# An antibody Fv against a DUF3168 domain-containing protein

A helical leucine marks this site on the target, a DUF3168 domain-containing protein: both chains of the starting antibody fragment rest against it. All structures and binding effects described here come from computation, and none has been measured in a laboratory.

Target sequence: MTAEWEAFKARLGGHLVTANKVFPIVRKDGTGTVRTNYIVAKSAPPDRLDDGRAAGYQVPDSDKRFTFDVRIITTAADGLDIWMRAVFTQVLGHRLVVPGRRCTPIELVQNVEEGDGYDRAADLYYRDLSFRFWSRRGETP

Starting design: VH: QVQLQESGPGLVKPSQTLSLTCSFSGFSLSTSWVFVGWIRQPSGKGLEWLAYIDDEDFEIYNPSLKSRLTISKDTSKNQVSLKITSVTAADTAVYFCARSYPEYPDYWGQGTLVTVSS VL: DIQMTQSTSSLSASVGDRVTITCRASQRINNHLAWYQQKPGKAVKLLIYYANKLESGVPSRFSGSGSGTDYTLTISSLQQEDFATYFCQQYDRVPLTFGQGTKLEIK

Modelled complex:
């Protein structure tokens, strides 16, 4: 777990709509997928870049790029927009506060073409979003 | 028309549990995106949000008071209840029931005064 | 937690006056700000949401403005029934938090 992930997760669940509704995996019970409104998101390591600039966990002062995938899950289609607006207000354009790091504003990854869908078996709607930012040595301004 | 009405004990002794009930009409707690809960105001002071419960039984508490608060609902009776344990004089306040739909309190009750005194 | 500050606790005015009440958030709240009117013994009334949107049934003399951390409520021509306490409240992040209130009194 990185400090950047913990800061991102804290922002993601900071709205009334999203509070206590961020889970690392799809919710299931003894009968299958739970039919409720929530978010699936989990920690991820820094992106692997082929230009040699970014390093993994082992180089603590290095420049790091993070991409965090978020799935919004709702019981009705109109809930996707409500939840997306809540998520955007909490993360989009914000700089994470991480000690010893300077984070760029969180951006939405463009061209996520398979973002929306409907799980017919579970009767649930979902929207997939990806958020990206850089974390560098310093303090967020 | 949306209406909320608080019911409480009026007077509670220190260290006891304060119990409040909100009865409401004009909407159902089974409605998606509806939150019902409690906001309090000590005499001459600002409002403090305590807790909400939603249509899917998710409970959201003010972190500063979470260890002492329990919110519950009875959807069939259109009621939401709050318990505050181990009360002190600092818990003396007017307690309001409020609804949010979906993001901000849009309807409030008239409030009920609870005094914590020996 | 996001602190909401109303620097003026009490304001005296006369019927017909233009009144401005200010509210400051301790961090950016993305216009997720509401204004409320409170009178003794009565239910609190929502006036403004999303910083500048008028709630249904609220007289048009009430308006809201601001962005970022600084927000204002304006009453363009004060009426007898407007003497009350006014609170701002942010809903950008939980916990929901309120300003201390500004009591508007008759001069």
């Amino acid at each position: 777990m990185t400090a950047e992930w913990e800061a991102f997760k804290a922002r993601l669940g900071g709205h009334l709509v999203t509070a206590n509704k961020v889970f690392p995996i799809v919710r299931k019970d003894g009968t299958g997928t739970v039919r409720t409104n929530y978010i699936v998101a989990k920690s991820a390591p820094p992106d692997r870049l082929d230009d040699g600039r970014a390093a993994g966990y082992q180089v603590p002062d290095s420049d790091k790029r993070f991409t965090f995938d978020v799935r919004i899950i709702t019981t009705a289609a109109d809930g996707l927009d409500i939840w997306m607006r809540a998520v955007f207000t909490q993360v989009l354009g914000h700089r994470l506060v991480v000690p010893g790091r300077r984070c760029t504003p969180i951006e939405l990854v463009q061209n996520v073409e398979e973002g929306d869908g409907y799980d017919r078996a579970a009767d649930l709607y979902y929207r997939d979003l990806s958020f990206r930012f850089w974390s560098r040595r310093g303090e967020t301004p | 028309q949306v209406q909320l009405q608080e019911s409480g004990p009026g007077l509670v002794k220190p260290s006891q549990t304060l119990s409040l009930t909100c009865s409401f009409s004009g909407f159902s707690l089974s409605t998606s995106w509806v939150f019902v809960g409690w906001i309090r105001q000590p005499s001459g002071k600002g409002l403090e949000w305590l807790a909400y419960i939603d249509d899917e039984d998710f409970e959201i508490y003010n972190p500063s008071l979470k260890s002492r608060l329990t919110i519950s609902k009875d959807t069939s009776k259109n009621q939401v209840s709050l318990k505050i344990t181990s009360v002190t004089a600092a818990d003396t306040a007017v307690y309001f029931c409020a609804r949010s739909y979906p993001e901000y309190p849009d309807y409030w009750g008239q409030g009920t005064l609870v005094t914590v005194s020996s | 937690d996001i602190q909401m500050t109303q620097s003026t606790s009490s304001l005296s005015a006369s019927v017909g006056d233009r009144v401005t009440i200010t509210c400051r958030a301790s961090q950016r709240i993305n216009n997720h700000l509401a204004w409320y009117q409170q009178k003794p013994g009565k239910a609190v009334k929502l006036l403004i949401y999303y910083a500048n949107k008028l709630e249904s049934g609220v007289p048009s003399r009430f308006s809201g403005s601001g962005s970022g951390t600084d927000y204002t409520l304006t009453i363009s021509s004060l009426q007898q029934e407007d003497f009350a306490t006014y609170f701002c409240q942010q809903y950008d992040r939980v916990p929901l938090t309120f300003g201390q209130g500004t009591k508007l009194e008759i001069k």

Numbering runs sequentially along each chain and follows no antibody scheme. Binder residues carry a VH or VL label, and unlabelled residues belong to the target. The leucine, L16, starts out against VH F35, VH Y52 and VL V94.

## The heavy chain around L16, N37 and W83

Round 1 changes F to Y at VH position 35 and D to N at VH position 54, giving a poorer predicted binder than the start. VH F35 in CDR-H1 lies against L16, and VH D54 in CDR-H2 forms a salt bridge with K21. The variant has no reliable pose. A hydroxyl beside the leucine or the loss of charge could be responsible.

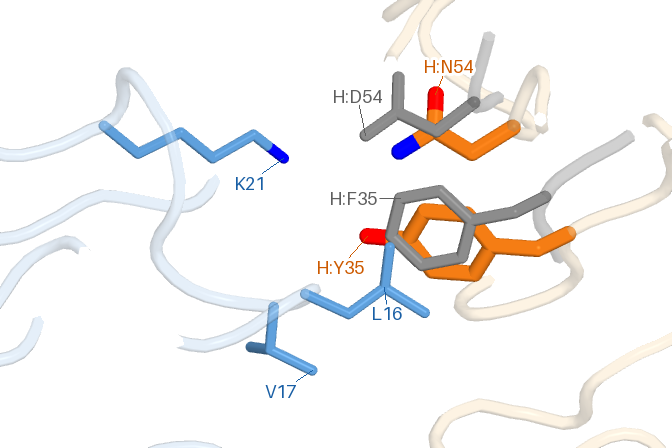
F to Y at VH position 35 and D to N at VH position 54, with old side chains in gray, new ones in orange and target L16, V17 and K21 in blue. Each close-up shows one of several predicted models, with close polar atoms joined by dashes; the text counts only contacts that most of the models share.

Round 2, W to L at VH position 33, is predicted to stabilize the complex greatly. The CDR-H1 tryptophan spreads across N37, G79, I82 and W83, whereas leucine keeps I82 and W83 and reaches V17. The smaller side chain probably fits this hydrophobic patch better. VH S32 gains a hydrogen bond to N37, VH E56 trades its bond to the N37 backbone for a salt bridge with R27, and the VL Y91 backbone bonds to H15. This becomes the running best.

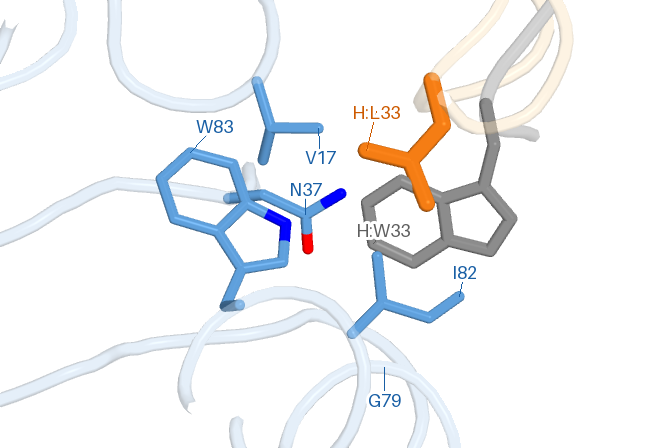
W to L at VH position 33, with target V17, N37, G79, I82 and W83.

Round 3 changes S to L at VH position 32, and the predicted effect is negative. Serine hydrogen-bonds to N37, while leucine only grazes it, suggesting that this amide prefers a polar neighbor. VH E56 takes up bonds to N37 but loses R27. The serine stays.

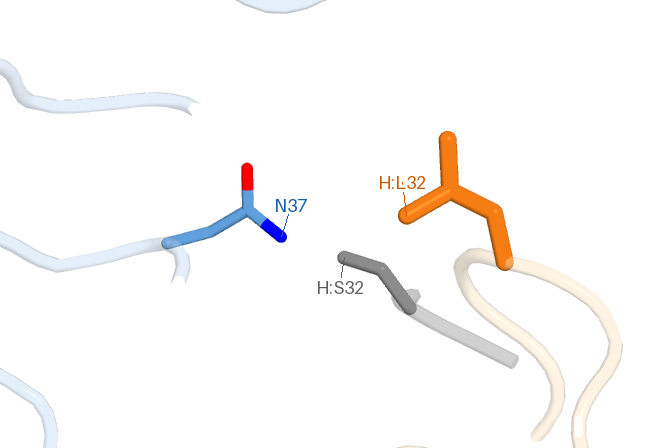
S to L at VH position 32, beside target N37.

In round 4, S to Y at VH position 100 makes the design far less likely to bind, by the model. This CDR-H3 serine only brushes L16, and the variant cannot be placed with confidence. There may be no room for a ring here, and the substitution is dropped.

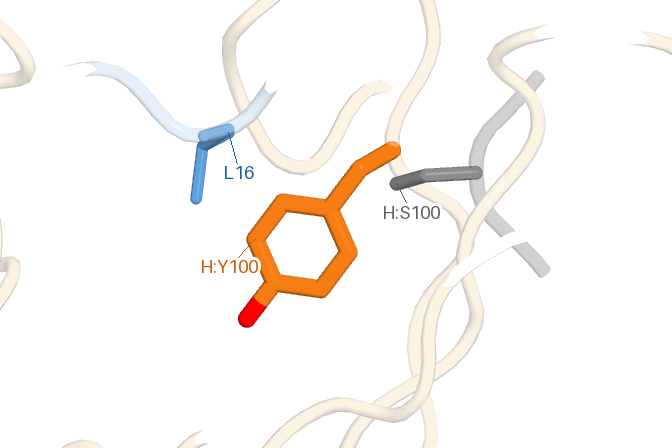
S to Y at VH position 100, beside target L16.

## The K21 loop and the light-chain flank

Round 5 combines E to W at VH position 56 with H to Q at VL position 32, and is predicted to destabilize the complex severely. In the running best, VH E56 in CDR-H2 pairs with K21 and R27 and hydrogen-bonds to T36, while VL H32 in CDR-L1 rests on R85 and T89. No dependable pose emerges. Removing an acid near basic residues is a plausible cost, though either substitution could matter. Neither is kept.

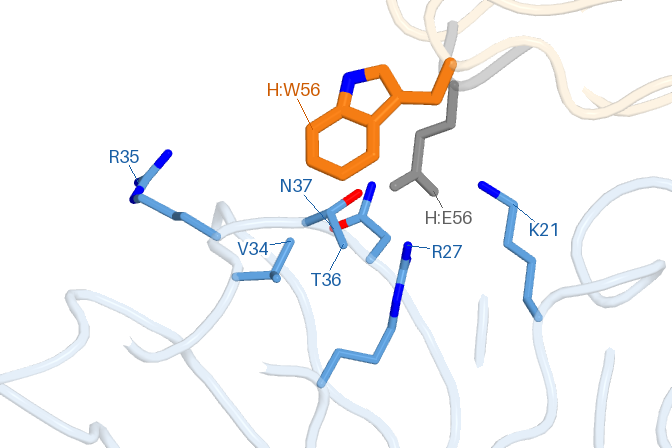
E to W at VH position 56, laid onto the earlier design's pose near target K21, R27, T36 and N37.

Round 6 pairs F to Y at VH position 35 with E to L at VH position 56, yielding a much poorer predicted binder. The tyrosine stays on L16 and adds hydrogen bonds to its backbone and to K21. The leucine still touches T36 but cannot make the glutamate's polar contacts. The new bonds apparently fail to compensate, and the running best stands.

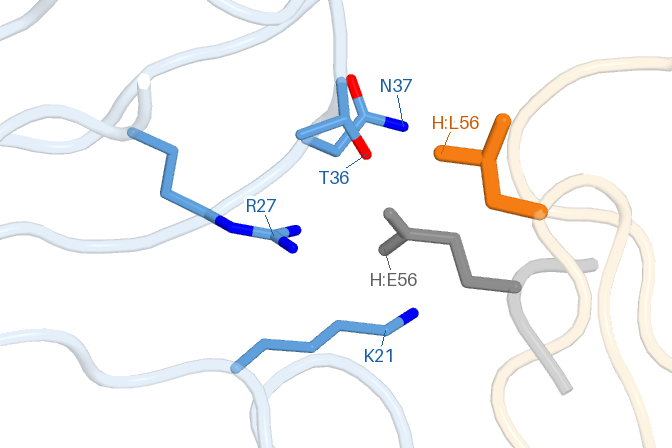
E to L at VH position 56, with target K21, R27, T36 and N37.

For round 7, Y to P at VL position 50 and Y to R at VL position 91, the predicted effect is strongly negative. VL Y50 in CDR-L2 lies against R85 and hydrogen-bonds to it, and VL Y91 in CDR-L3 bonds to H15 through its backbone. The new contacts are too uncertain to read. Proline may distort its loop, or arginine may bury a charge, and both are discarded.

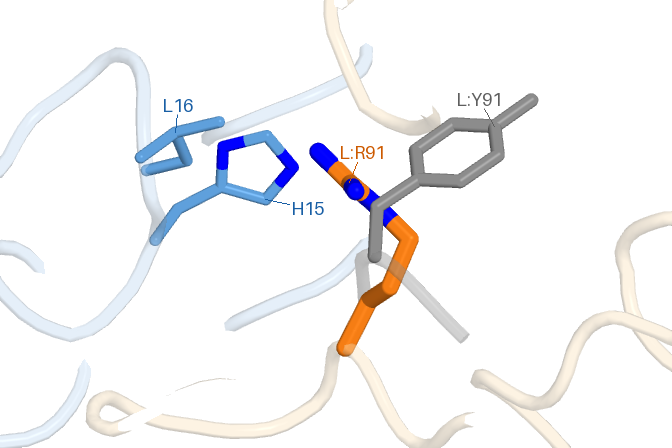
Y to R at VL position 91, near target H15 and L16.

Round 8 changes F to D at VH position 58 and N to E at VL position 30, producing a better predicted binder. The CDR-H2 aspartate keeps the ring's contact with N20 and K21 and adds a hydrogen bond to N20, which seems to suit this polar loop. The CDR-L1 glutamate gives up the asparagine's contact with T89. Elsewhere, VH I60 reaches L16, VH E56 turns from R27 to N37, and the bonds from VH S32 and VL Y91 lapse. Neither substitution is tested alone, and both enter the running best.

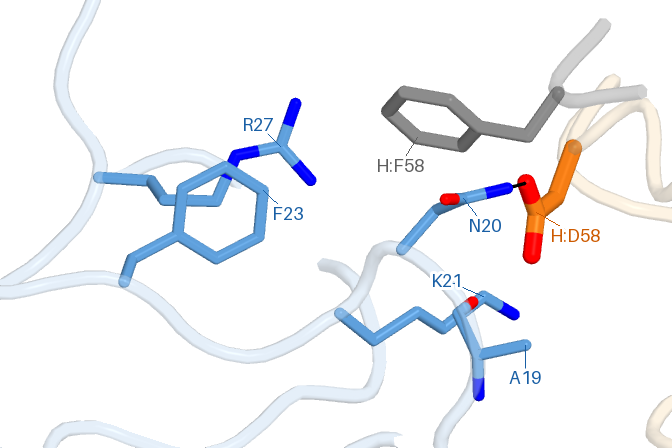
F to D at VH position 58, with target A19, N20, K21, F23 and R27.

## The hydrophobic surface at L16, V17 and I82

Round 9, I to W at VH position 60 with V to S at VL position 94, is predicted to destabilize the complex greatly. VH I60 covers L16 and A19, while VL V94 touches G14 and L16 and shares a backbone hydrogen bond with G14. The model finds no convincing pose. Added bulk on one side of L16 and lost hydrophobic cover on another are possible causes. Both original residues stay.

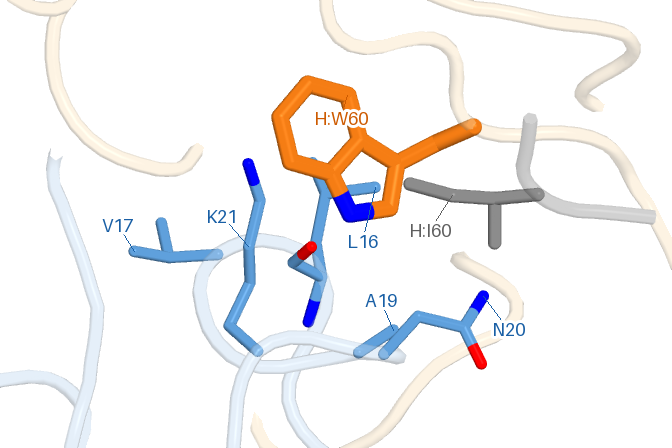
I to W at VH position 60, near target L16, V17, A19, N20 and K21.

With G in place of L at VH position 33, round 10 gives a far poorer predicted binder. Glycine has no side chain to replace the leucine's contact with V17 and I82, and probably leaves a gap or loosens the loop. VH F35 picks up V17 and VH D58 pairs with K21, but the CDR-H2 bonds to N20 disappear. Leucine is retained.

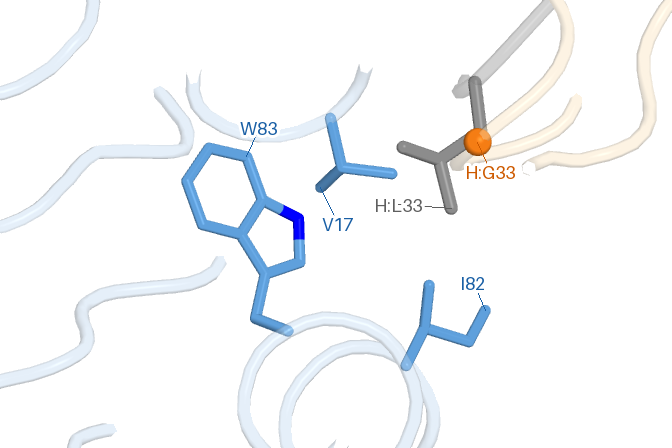
L to G at VH position 33, with target V17, I82 and W83.

Round 11 changes L to M at VH position 33 and E to N at VH position 59, with a negative predicted effect. Methionine touches I82 and W83 but lets go of V17, which VH P102 now contacts. The backbone at VH position 59 loses its hydrogen bond to N20. Either loss could explain the result, and the pair is set aside.

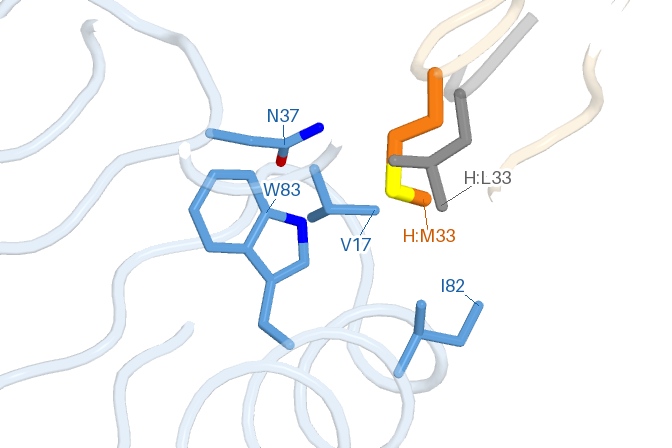
L to M at VH position 33, with target V17, N37, I82 and W83.

In round 12, F to W at VH position 35 and D to S at VL position 92 leave the design less likely to bind, by the model. Tryptophan keeps L16, bonds to its backbone and reaches A19. The CDR-L3 serine preserves the backbone bond to Q90. These local contacts do not explain the decline, although VH E56 and VH D58 lose hydrogen bonds amid other shifts. The running best is unchanged.

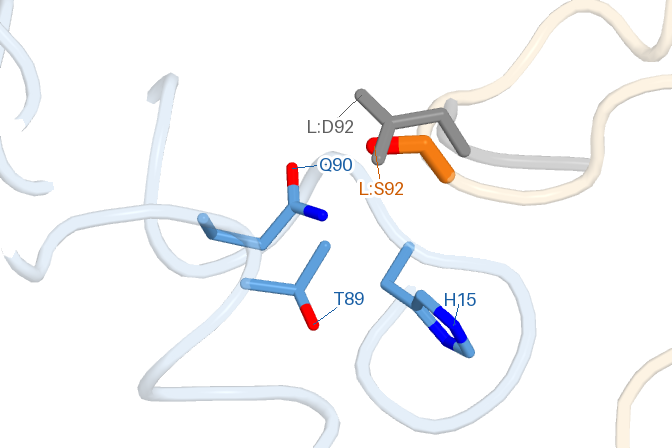
D to S at VL position 92, near target H15, T89 and Q90.

## The polar rim and CDR-H3

Round 13 brings E to D at VH position 56 and R to N at VL position 93, which together are predicted to destabilize the complex. The shorter acid bonds to T36 but no longer reaches K21 or N37. The asparagine settles on G14, giving up the arginine's contact with R11 and bond to Q90. Like charges no longer meet at R11, and VL D92 gains a salt bridge there, but the lost reach seems to matter more. Neither substitution is carried forward.

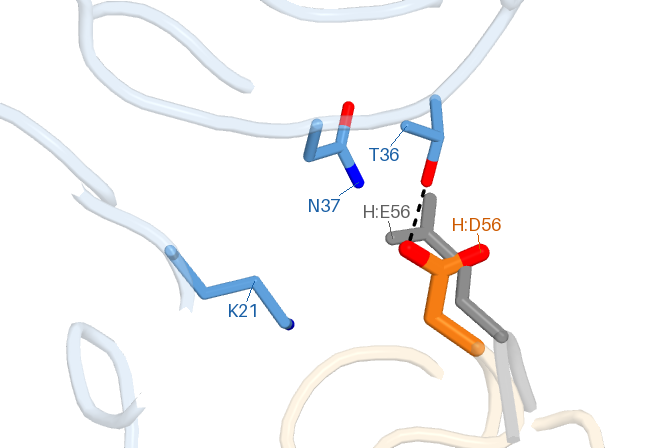
E to D at VH position 56, with target K21, T36 and N37.

Round 14 changes S to H at VH position 32 and P to V at VH position 102, and the predicted effect is positive. The serine by now only skims N37, whereas histidine lies against both N37 and W83 and hydrogen-bonds to each. In CDR-H3, the proline's faint contact with L16 and V17 gives way to valine resting on I82. A polar ring and a small hydrophobic branch each look suited to their neighbors, but their contributions cannot be separated. Both join the running best.

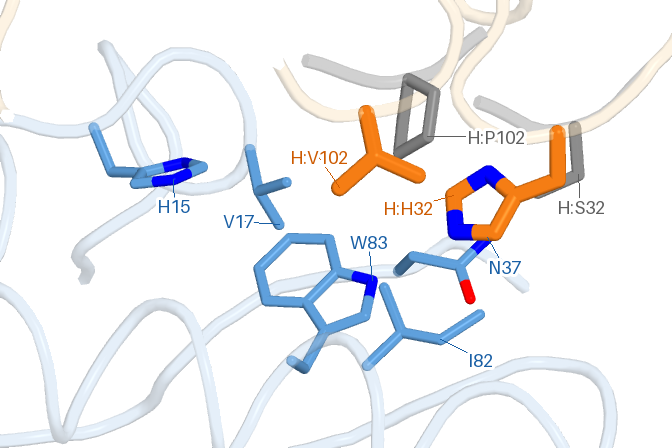
S to H at VH position 32 and P to V at VH position 102, with target H15, V17, N37, I82 and W83.

Round 15, E to A at VH position 103, has an essentially neutral predicted effect. The glutamate only brushes H15 and L16, and alanine likewise brushes L16, so this side chain appears to contribute little. The running best keeps glutamate.

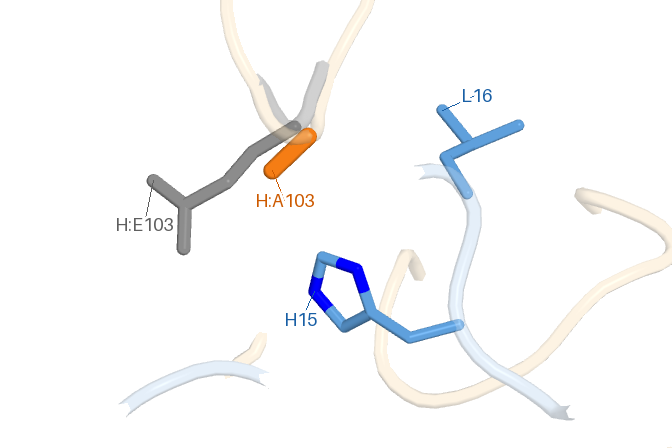
E to A at VH position 103, near target H15 and L16.

Round 16 combines D to L at VH position 54 with L to F at VL position 96, giving a much poorer predicted binder. VH D54 pairs with K21, and VL L96 in CDR-L3 sits against L16. The variant has no trustworthy pose, so a lost salt bridge and crowding at L16 remain conjectures. Both substitutions are dropped.

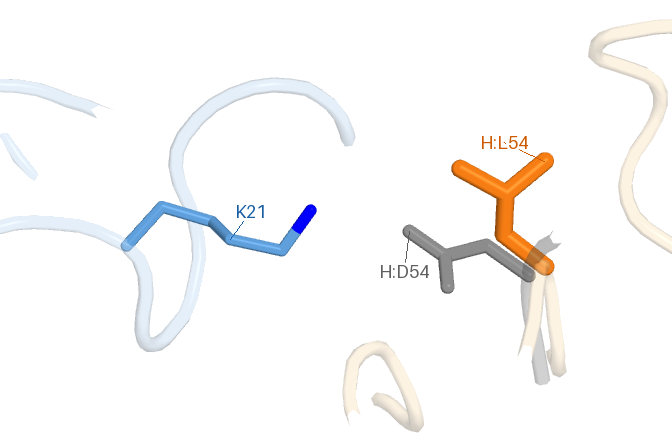
D to L at VH position 54, laid onto the earlier design's pose beside target K21.

In round 17, Y to R at VH position 52 and E to I at VH position 103 make binding far less likely, by the model. The CDR-H2 arginine touches L16 as the tyrosine does and adds a bond to its backbone, while the isoleucine remains marginal at H15 and L16. VH I60 loses L16, and bonds from VH H32 to N37 and VL R93 to R11 vanish. A charge beside the hydrophobic center may be costly, though it is not tested alone. The running best stands.

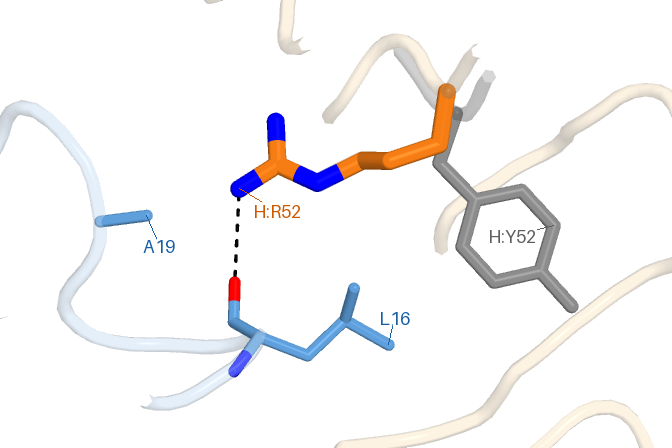
Y to R at VH position 52, with target L16 and A19.

## The whole interface

The best design overall comes from round 14 and is a far better predicted binder than the start, with a confidently modelled interface. It carries VH H32, VH L33, VH D58, VH V102 and VL E30.

Final design: VH: QVQLQESGPGLVKPSQTLSLTCSFSGFSLSTHLVFVGWIRQPSGKGLEWLAYIDDEDDEIYNPSLKSRLTISKDTSKNQVSLKITSVTAADTAVYFCARSYVEYPDYWGQGTLVTVSS VL: DIQMTQSTSSLSASVGDRVTITCRASQRIENHLAWYQQKPGKAVKLLIYYANKLESGVPSRFSGSGSGTDYTLTISSLQQEDFATYFCQQYDRVPLTFGQGTKLEIK

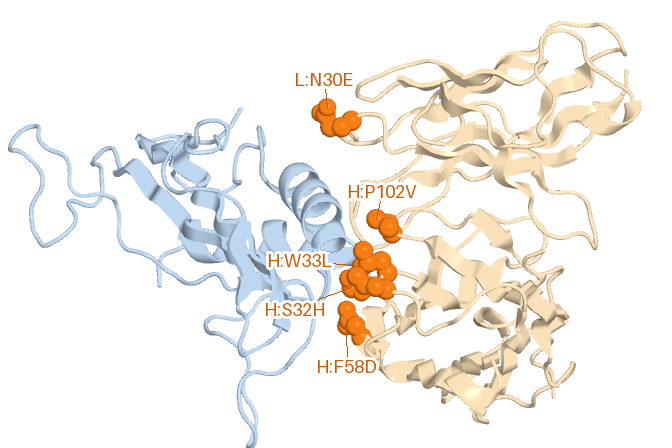
The final complex, with the target in pale blue, the binder in pale orange and side chains that differ from the start as orange spheres.

## What the site favors

The predictions favor an uncharged enclosure for L16, built from aromatic VH F35 and VH Y52 and aliphatic VH I60, VL V94 and VL L96. Against V17 and I82, they favor a medium-sized hydrophobic residue at VH position 33, where single substitutions put leucine far ahead of both tryptophan and glycine. VH V102 extends that surface.

Around this center, the favored chemistry is polar. VH D54 and VH E56 supply acids for K21, with the glutamate long enough to reach N37 as well. VH D58 bonds to N20, VH H32 to N37 and W83, and VL R93 to Q90. Most of these preferences rest on paired substitutions and are less certain, and VL E30 has no lasting target contact to recommend it.

The predictions argue against removing the acids at K21, bringing extra bulk or charge against L16, or placing leucine at VH position 32. Extra hydrogen bonds to the L16 backbone appear only in poorer predicted binders, so they are no reason to disturb its enclosure. VH position 103, by contrast, accepts alanine with little predicted change.